Nanobody design against the ATP synthase epsilon chain

The target, the ATP synthase epsilon chain: MADDSAKHLEVALVAAERTVWQGQAKIVIARTTDGDVGILPGHAPLLGLLQGGTVQVRTVDDEYFVAAAPDGFISVANDRVSILAENAEMGHDIDLEEAKRALEQAQATGTDSEDEQEQVRVAEARVRAAEKAS

The starting nanobody: DVQLVESGGGLVQPGGSLRLSCAASESFFRRRPMAWYRQGPGEQRELVAVIANEENILYADSVKGRFTISRDNAKNMVYLLMSNLRPEDTAVYYCNRRTFRPWGQGTQVTVSS

In silico complex, binder last:
């Protein structure tokens, strides 16, 4: 009887005040400031700062997706994975060529202020997510 | 001009409670996830709790069930209610977004028997 149900993670990806994606997954892959992490069912508790701005998910149906989650937070506890990032977005929703142009524009604007630096990080994450989704 | 002002720290006995406050400008807060961090003596700053809204709150496992983060967007305030405090909670506590610099001065919490 133990483990007769398929082991899975309950995942929520949240942007600002809306859920971007919610569902069941076999694995979540992310990069944190403490290193890369592959999260499987049974993973120890974790609260971390995302780095690199993308998260990769393999669903229980063996579908794969990547999302942009720049400047995000990730939490793992009791087989639940929560990802919070103001500018979270599904990679397949991003037009790669538009994202590349936005990155160039953000870089050209400058990086003197925190807001300008944030714009670059957001644009970079969108390009990475779109590339991996293509 | 961004001003991060943490307050509410102090000296408390184990099992005690404190309520920390964080004030910042409206533009700093606007719909952004806000977090509390802490840094103990000789340690790196660590993430303690994150709040995006009342339905999206994250806690470090070490404080879950004892700490409560909340926010008041009308007053541009973030709070951390700490209860059942332990000596290992001794640290300087900071509030911030994910990546903003500079940090505030922080507020010292000391839990001693």
């Amino acid at each position: 009887m133990a483990d007769d149900s398929a082991k899975h993670l309950e995942v929520a990806l949240v942007a600002a005040e809306r859920t971007v994606w919610q569902g069941q997954a076999k694995i979540v892959i992310a990069r944190t400031t403490d290193g890369d992490v592959g999260i499987l069912p049974g993973h120890a508790p974790l609260l971390g700062l995302l780095q690199g701005g993308t998260v990769q998910v393999r669903t229980v149906d063996d579908e794969y997706f990547v999302a942009a989650a720049p400047d995000g937070f990730i939490s793992v506890a009791n087989d639940r994975v929560s990802i919070l990032a103001e500018n979270a977005e599904m990679g397949h929703d991003i037009d790669l060529e538009e994202a590349k142009r936005a990155l160039e524009q953000a870089q050209a604007t400058g990086t003197d202020s925190e807001d300008e630096q944030e714009q670059v990080r957001v644009a970079e994450a969108r390009v990475r997510a779109a590339e991996k989704a293509s | 001009d961004v001003q991060l002002v943490e307050s509410g720290g102090g000296l408390v006995q184990p099992g005690g409670s404190l309520r920390l406050s964080c004030a910042a400008s409206e533009s700093f807060f606007r719909r952004r996830p806000m977090a509390w961090y802490r840094q103990g003596p000789g340690e790196q700053r660590e993430l303690v709790a994150v709040i995006a809204n009342e339905e999206n709150i994250l806690y470090a496992d070490s404080v879950k069930g004892r700490f409560t983060i909340s926010r008041d967007n009308a007053k541009n305030m973030v709070y951390l209610l700490m209860s059942n405090l332990r000596p290992e909670d001794t640290a300087v506590y900071y509030c911030n977004r994910r990546t903003f610099r500079p940090w505030g001065q922080g507020t010292q919490v000391t839990v001693s028997s």

The site centred on a largely hydrophobic strand surface of the target, including Val14, Leu47, Phe73 and Leu84. Around it lay loop acids (Glu17, Asp71, Glu86) and charged helical residues (Glu114, Glu118, Arg121). The nanobody met it with all three CDRs and some framework. Numbering is sequential along each chain rather than by an antibody scheme. All structures here were modelled, and effects on binding were predicted from those models, not measured. Each round was compared with the parent, the best design up to that point.

The first round made p.Ala52Leu in CDR2, where alanine only grazed target Ala16 and Leu84. The variant was a better predicted binder and became the parent. Leucine packed against both residues and reached target Val14, while binder Pro33 gained contact with target Ala85. The longer aliphatic side chain probably filled hydrophobic space that alanine had left empty.

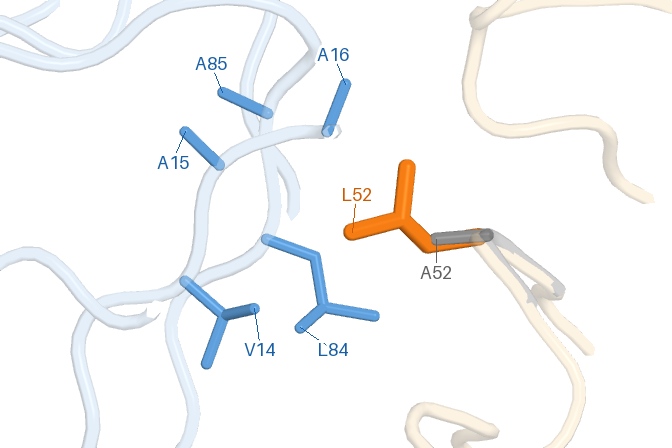
The p.Ala52Leu mutation beside target Val14, Ala16 and Leu84, with the old side chain gray, the new one orange and target residues blue. In every panel, a dashed line is a polar contact in that particular model; the text follows the consensus of the predictions, so the two can differ.

Round two tried p.Val50Thr, at a CDR2 valine resting on target Phe73. This gave a poorer predicted binder. Threonine still touched the ring, though binder Arg98 no longer did. As the two side chains are similar in shape, the likely cost was putting a hydroxyl against a nonpolar surface.

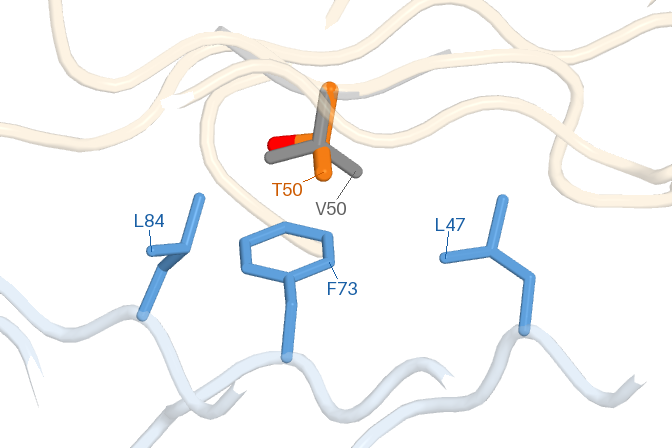
The p.Val50Thr mutation with target Leu47, Phe73 and Leu84.

Round three combined p.Arg32His/p.Tyr59Gly/p.Arg98Gly. In CDR1, Arg32 formed salt bridges with target Glu86 and Glu118, while Tyr59 in CDR2 just brushed target Leu47. Arg98 in CDR3 lay against target Leu49, Asp71 and Phe73 and hydrogen-bonded to the target's Leu50 backbone. The combination was a better predicted binder, and all three mutations were carried forward. His32 packed on target Asp71 and Glu86, and both glycines made only marginal contact. Binder Pro33, Val50 and Thr99 gained packing on target Leu84, Leu47 and Asp71, respectively. Shedding bulk may have let the loops settle closer, but no single mutation can be credited.

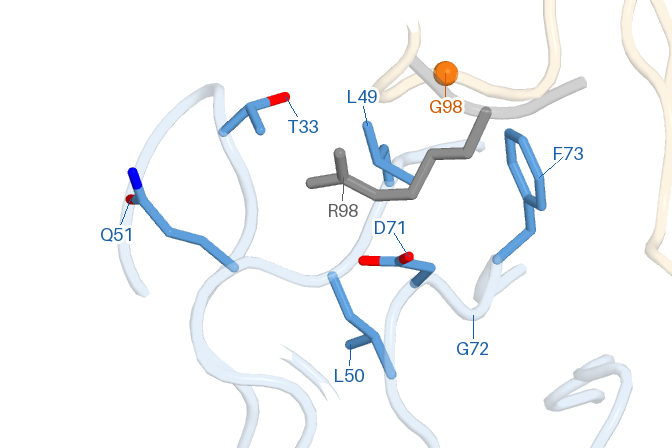
The p.Arg98Gly mutation with target Leu49, Leu50, Asp71 and Phe73.

Round four made p.Leu52Ala, shortening the side chain that lay on target Val14, Ala16 and Leu84. The result was a far poorer predicted binder. Alanine scarcely reached Ala16 and Leu84, and binder Arg31 lost its salt bridge to target Glu17, despite new hydrogen bonds elsewhere. Leucine thus seemed to support the neighbouring CDR1 contacts as well as making its own.

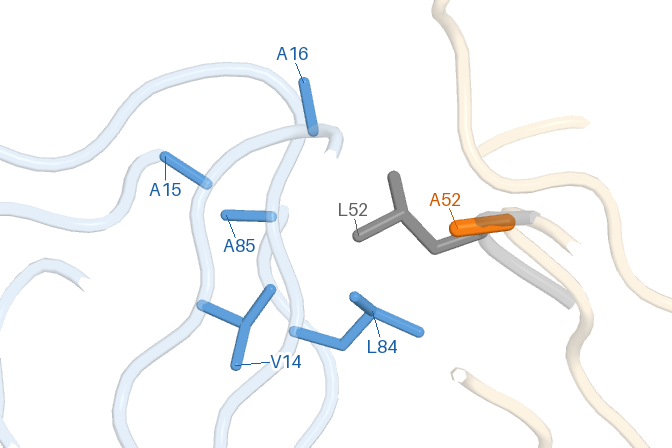
The p.Leu52Ala mutation with target Val14, Ala16 and Leu84.

Next came p.Leu52Phe/p.Thr99Trp/p.Phe100Lys. Besides Leu52 on its hydrophobic patch, this changed two CDR3 residues: Thr99, which touched target Asp71 and hydrogen-bonded to target Arg121, and Phe100, which packed on target Glu114. Together they made a much poorer predicted binder. Phe52 sat on target Ala15 and Ala16, away from Val14 and Leu84. Trp99 found no stable contact, and Lys100 only skimmed the target's helical residues. Each position gave something up, so the loss could not be assigned to one.

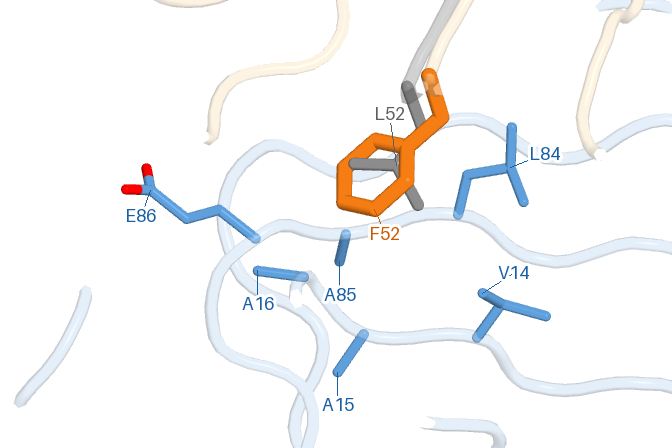
The p.Leu52Phe mutation with target Val14, Ala15, Ala16 and Leu84.

In round six, p.Arg30Ser replaced a CDR1 arginine that, in this parent, made salt bridges to target Glu86 and Glu118. The variant was a poorer predicted binder. Serine had no lasting contact, and binder His32 and Thr99 came off target Asp71. A short, neutral side chain presumably could neither reach the glutamates nor offset their charge.

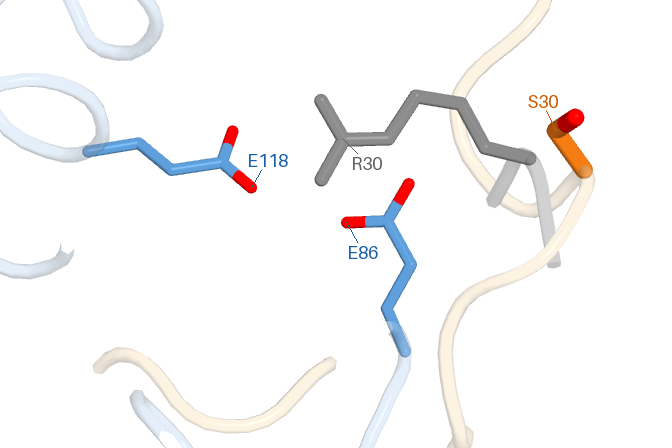
The p.Arg30Ser mutation with target Glu86 and Glu118.

Round seven, p.Arg30Trp/p.Asn56Tyr/p.Leu58Ile, changed the same arginine and two CDR2 residues. Asn56 lay on target Val14 and Leu84, and Leu58 on target Leu47, Ser75 and Leu84. This was a poorer predicted binder than the parent. Trp30 merely grazed target Glu17, Tyr56 kept the asparagine's partners, and Ile58 lost Leu84. The missing salt bridges at position 30 could account for the decline, leaving the effects of the CDR2 mutations unresolved.

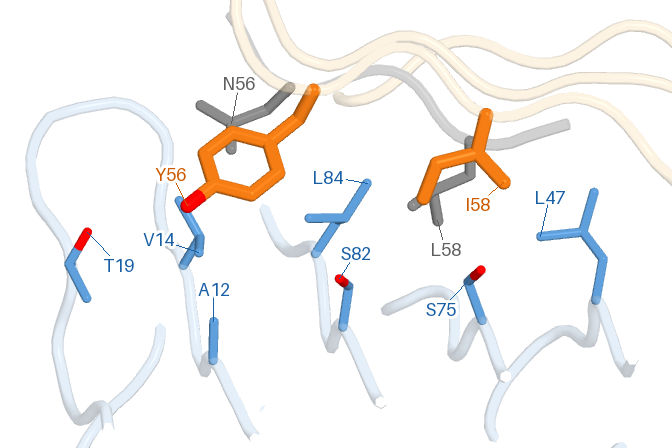
The p.Asn56Tyr/p.Leu58Ile mutations with target Val14, Leu47, Ser75 and Leu84.

Round eight made p.Arg31Tyr in CDR1. The arginine packed along target Ala16 and Glu17, formed a salt bridge with Glu17, and hydrogen-bonded through its backbone to target Glu86. A far poorer predicted binder resulted. Tyrosine was left packing on Glu86 alone, and binder Pro33 and Val50 lost some hydrophobic contact. A rigid, uncharged ring apparently could not replace arginine's reach and charge.

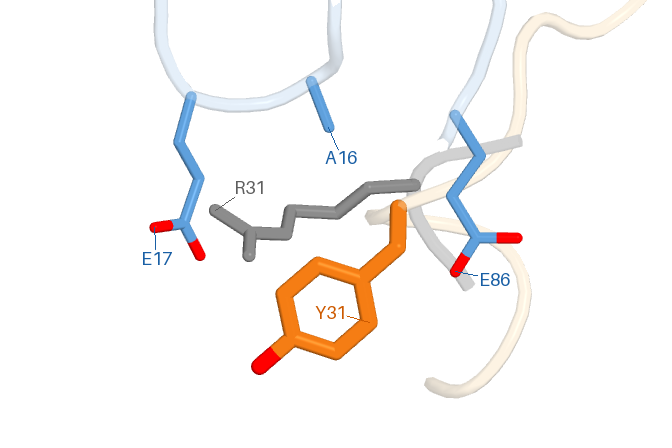
The p.Arg31Tyr mutation with target Ala16, Glu17 and Glu86.

Round nine tested p.Pro33Ala, at a CDR1 proline nestled against target Phe73, Leu84, Ala85 and Glu86. The mutation made the nanobody a poorer predicted binder. Alanine gained a backbone hydrogen bond to Glu86 but kept its packing only on Phe73. The proline ring probably contributed both a close fit and a restraint on the loop.

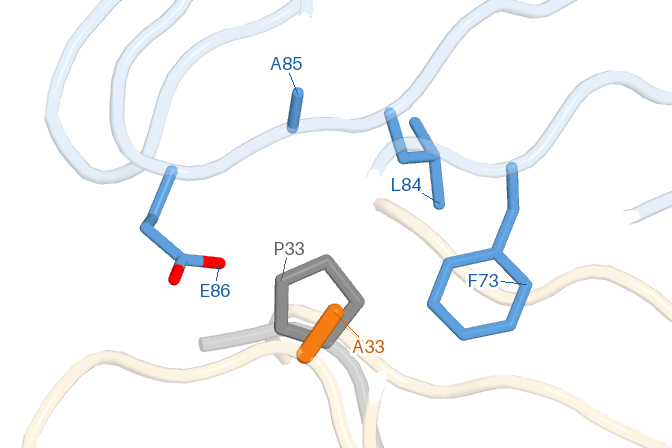
The p.Pro33Ala mutation with target Phe73, Leu84, Ala85 and Glu86.

In round ten, p.Gly98Phe put an aromatic ring where the CDR3 glycine lightly touched target Leu49 and Phe73. The variant was a much poorer predicted binder. It could not be placed confidently on the target, so its contacts were unknown. Arginine had been accommodated here earlier, so size alone is an incomplete explanation; the ring may have been too rigid, or the altered loop may have come to depend on glycine.

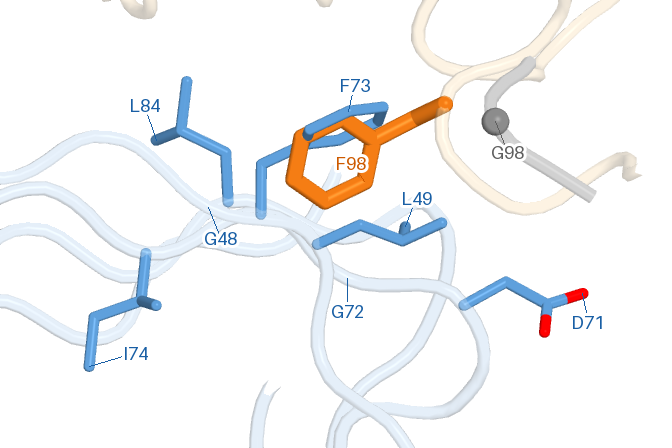
The p.Gly98Phe mutation, laid onto the parent's pose, with target Leu49, Asp71 and Phe73.

Round eleven brought p.Arg31Ile/p.Leu52Pro/p.Leu58Val, replacing the arginine paired with target Glu17 and the CDR2 leucines that both touched target Leu84. It yielded a far poorer predicted binder. No reliable binding arrangement emerged. Losing a charge, shortening hydrophobic side chains and constraining CDR2 with proline could all have contributed.

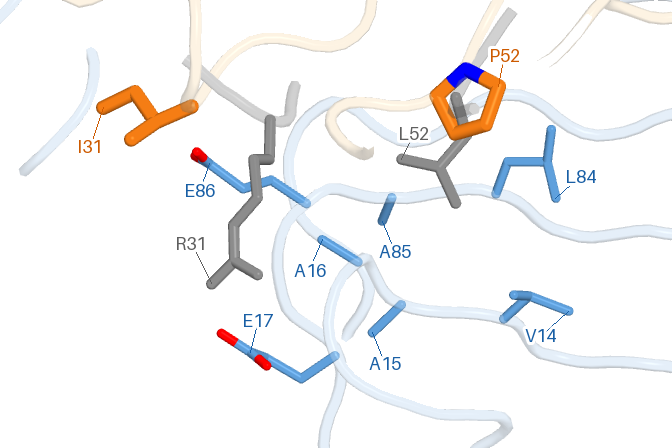
The p.Arg31Ile/p.Leu52Pro mutations, laid onto the parent's pose, with target Val14, Ala16, Glu17 and Leu84.

Round twelve made p.Leu52Trp, enlarging the side chain that covered target Val14, Ala16 and Leu84. The variant was a far poorer predicted binder. Tryptophan spread across target Ala15, Ala16, Leu84, Ala85 and Glu86 and hydrogen-bonded to the Ala16 backbone. However, it left Val14, and binder Arg31 lost its salt bridge to target Glu17. Since alanine had cost the same bridge, this position seemed to need leucine's particular size and shape.

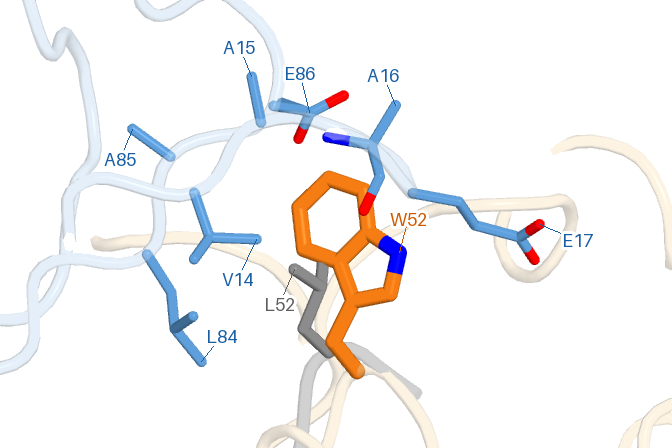
The p.Leu52Trp mutation with target Val14, Ala16, Glu17, Leu84 and Glu86.

Round thirteen combined p.Arg31Tyr/p.Leu58Phe/p.Arg97Leu. Arg31 paired with target Glu17, Leu58 lay on target Leu47, Ser75 and Leu84, and Arg97 in CDR3 made salt bridges to target Glu114 and Glu118. The outcome was a much poorer predicted binder. Tyr31 again packed only on target Glu86, Phe58 traded target Leu47 for Ser82, and Leu97 held no consistent contact. Binder Thr99 also left target Arg121. Tyr31 alone had already been very costly, so the other mutations could not be judged separately.

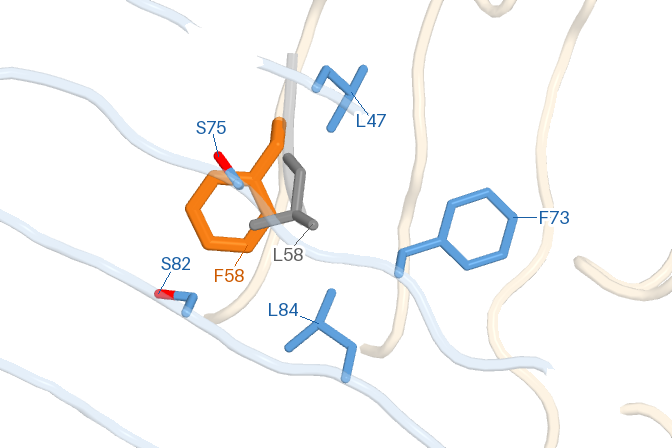
The p.Leu58Phe mutation with target Leu47, Ser75, Ser82 and Leu84.

In round fourteen, p.Arg31His again replaced the binder's partner for target Ala16 and Glu17. This was a poorer predicted binder. Histidine packed on target Ala16 and Glu86 without bridging to Glu17, while binder His32 gained hydrogen bonds to target Glu86 and Glu118. Those bonds and the retained Ala16 contact may explain why it cost less than tyrosine.

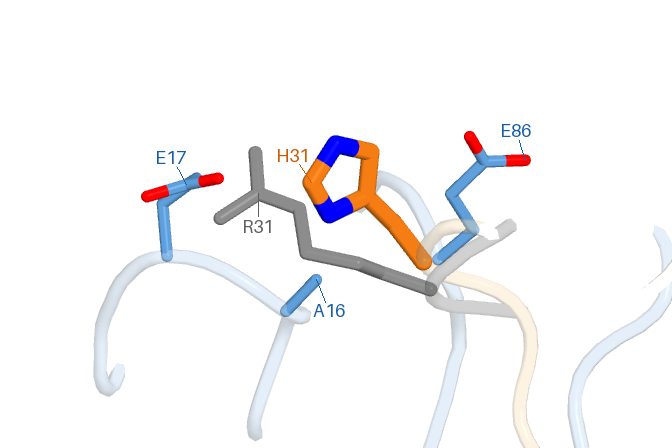
The p.Arg31His mutation with target Ala16, Glu17 and Glu86.

Round fifteen tried p.Arg30Leu/p.Arg31Lys/p.Leu58Pro, changing the arginines that engaged target Glu17, Glu86 and Glu118 and the leucine over target Leu47, Ser75 and Leu84. It produced a far poorer predicted binder. The nanobody shifted on the target, Leu30 and Pro58 had no persistent contacts, and Lys31 made only glancing ones. Keeping a positive charge at 31 was not enough here, though lysine was never tried alone.

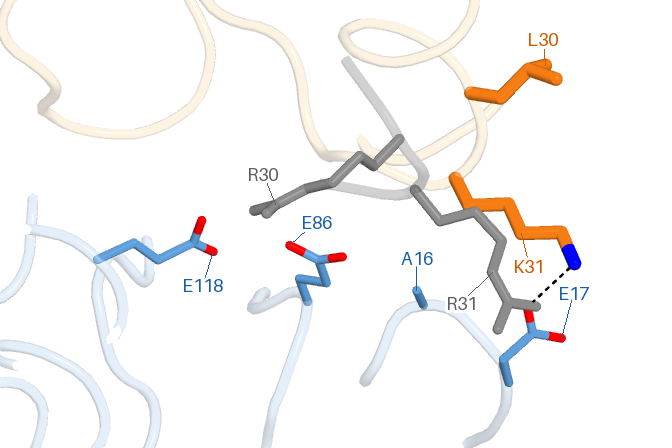
The p.Arg30Leu/p.Arg31Lys mutations with target Glu17, Glu86 and Glu118.

Round sixteen made p.Pro33Met/p.Val50Phe/p.Phe100Arg. Pro33 sat against target Phe73 and Leu84 through Glu86, Val50 against target Leu47 and Phe73, and Phe100 against target Glu114. The variant was a much poorer predicted binder. Met33 kept most of proline's partners, Phe50 added target Leu84, and Arg100 gained a salt bridge to target Asp115, but binder Arg31 lost Glu17 on the target. The added central bulk may have pushed CDR1 out of position.

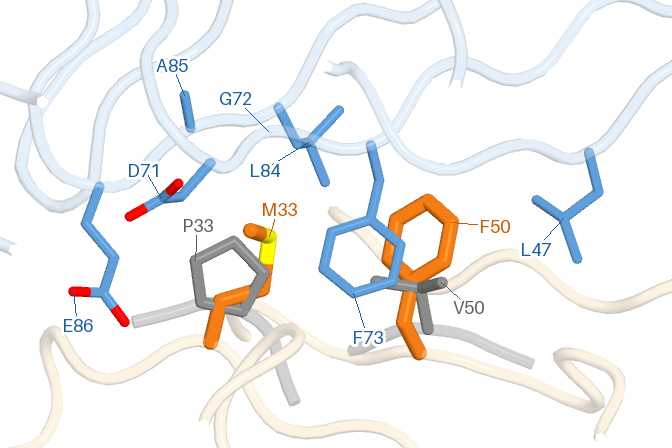
The p.Pro33Met/p.Val50Phe mutations with target Leu47, Phe73, Leu84 and Glu86.

The best design overall came from round three and carried p.Arg32His/p.Ala52Leu/p.Tyr59Gly/p.Arg98Gly. It was a far better predicted binder than the starting nanobody, with a confidently modelled interface.

Its sequence: DVQLVESGGGLVQPGGSLRLSCAASESFFRRHPMAWYRQGPGEQRELVAVILNEENILGADSVKGRFTISRDNAKNMVYLLMSNLRPEDTAVYYCNRGTFRPWGQGTQVTVSS

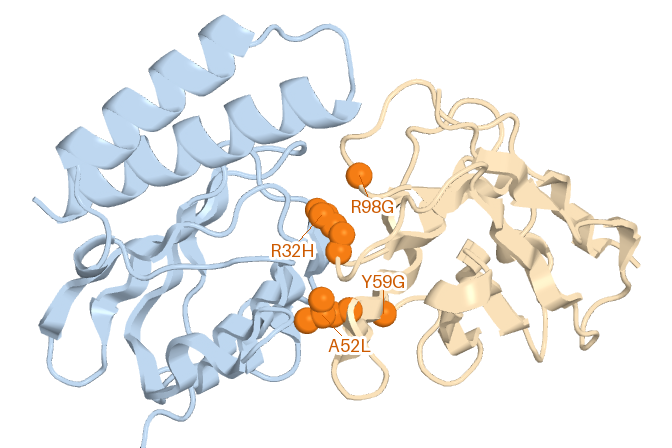
The final complex, with the target pale blue, the binder pale orange and the side chains that differ from the start as orange spheres.

For this target, the predictions favor a closely fitted hydrophobic centre with positive charge around its edge. In the centre, they favor binder Leu52 on target Val14, Ala16 and Leu84, with Pro33 and a nonpolar Val50 against target Phe73. Binder Leu47 and Leu58 complete that surface, although neither was tested alone. At the edge, they favor binder Arg31 for target Glu17 and Arg30 for target Glu86 and Glu118. Binder Arg97, Thr99 and Phe100 engage the target's helical residues, but were changed only in combinations, and His32, Gly59 and Gly98 are likewise supported as a group. The predictions argue against neutral replacements for binder Arg30 or Arg31, alanine at 33, a hydroxyl at 50, either alanine or a large aromatic at 52, and phenylalanine at 98. Extra contacts did not compensate in the variants that pulled binder Arg31 away from target Glu17.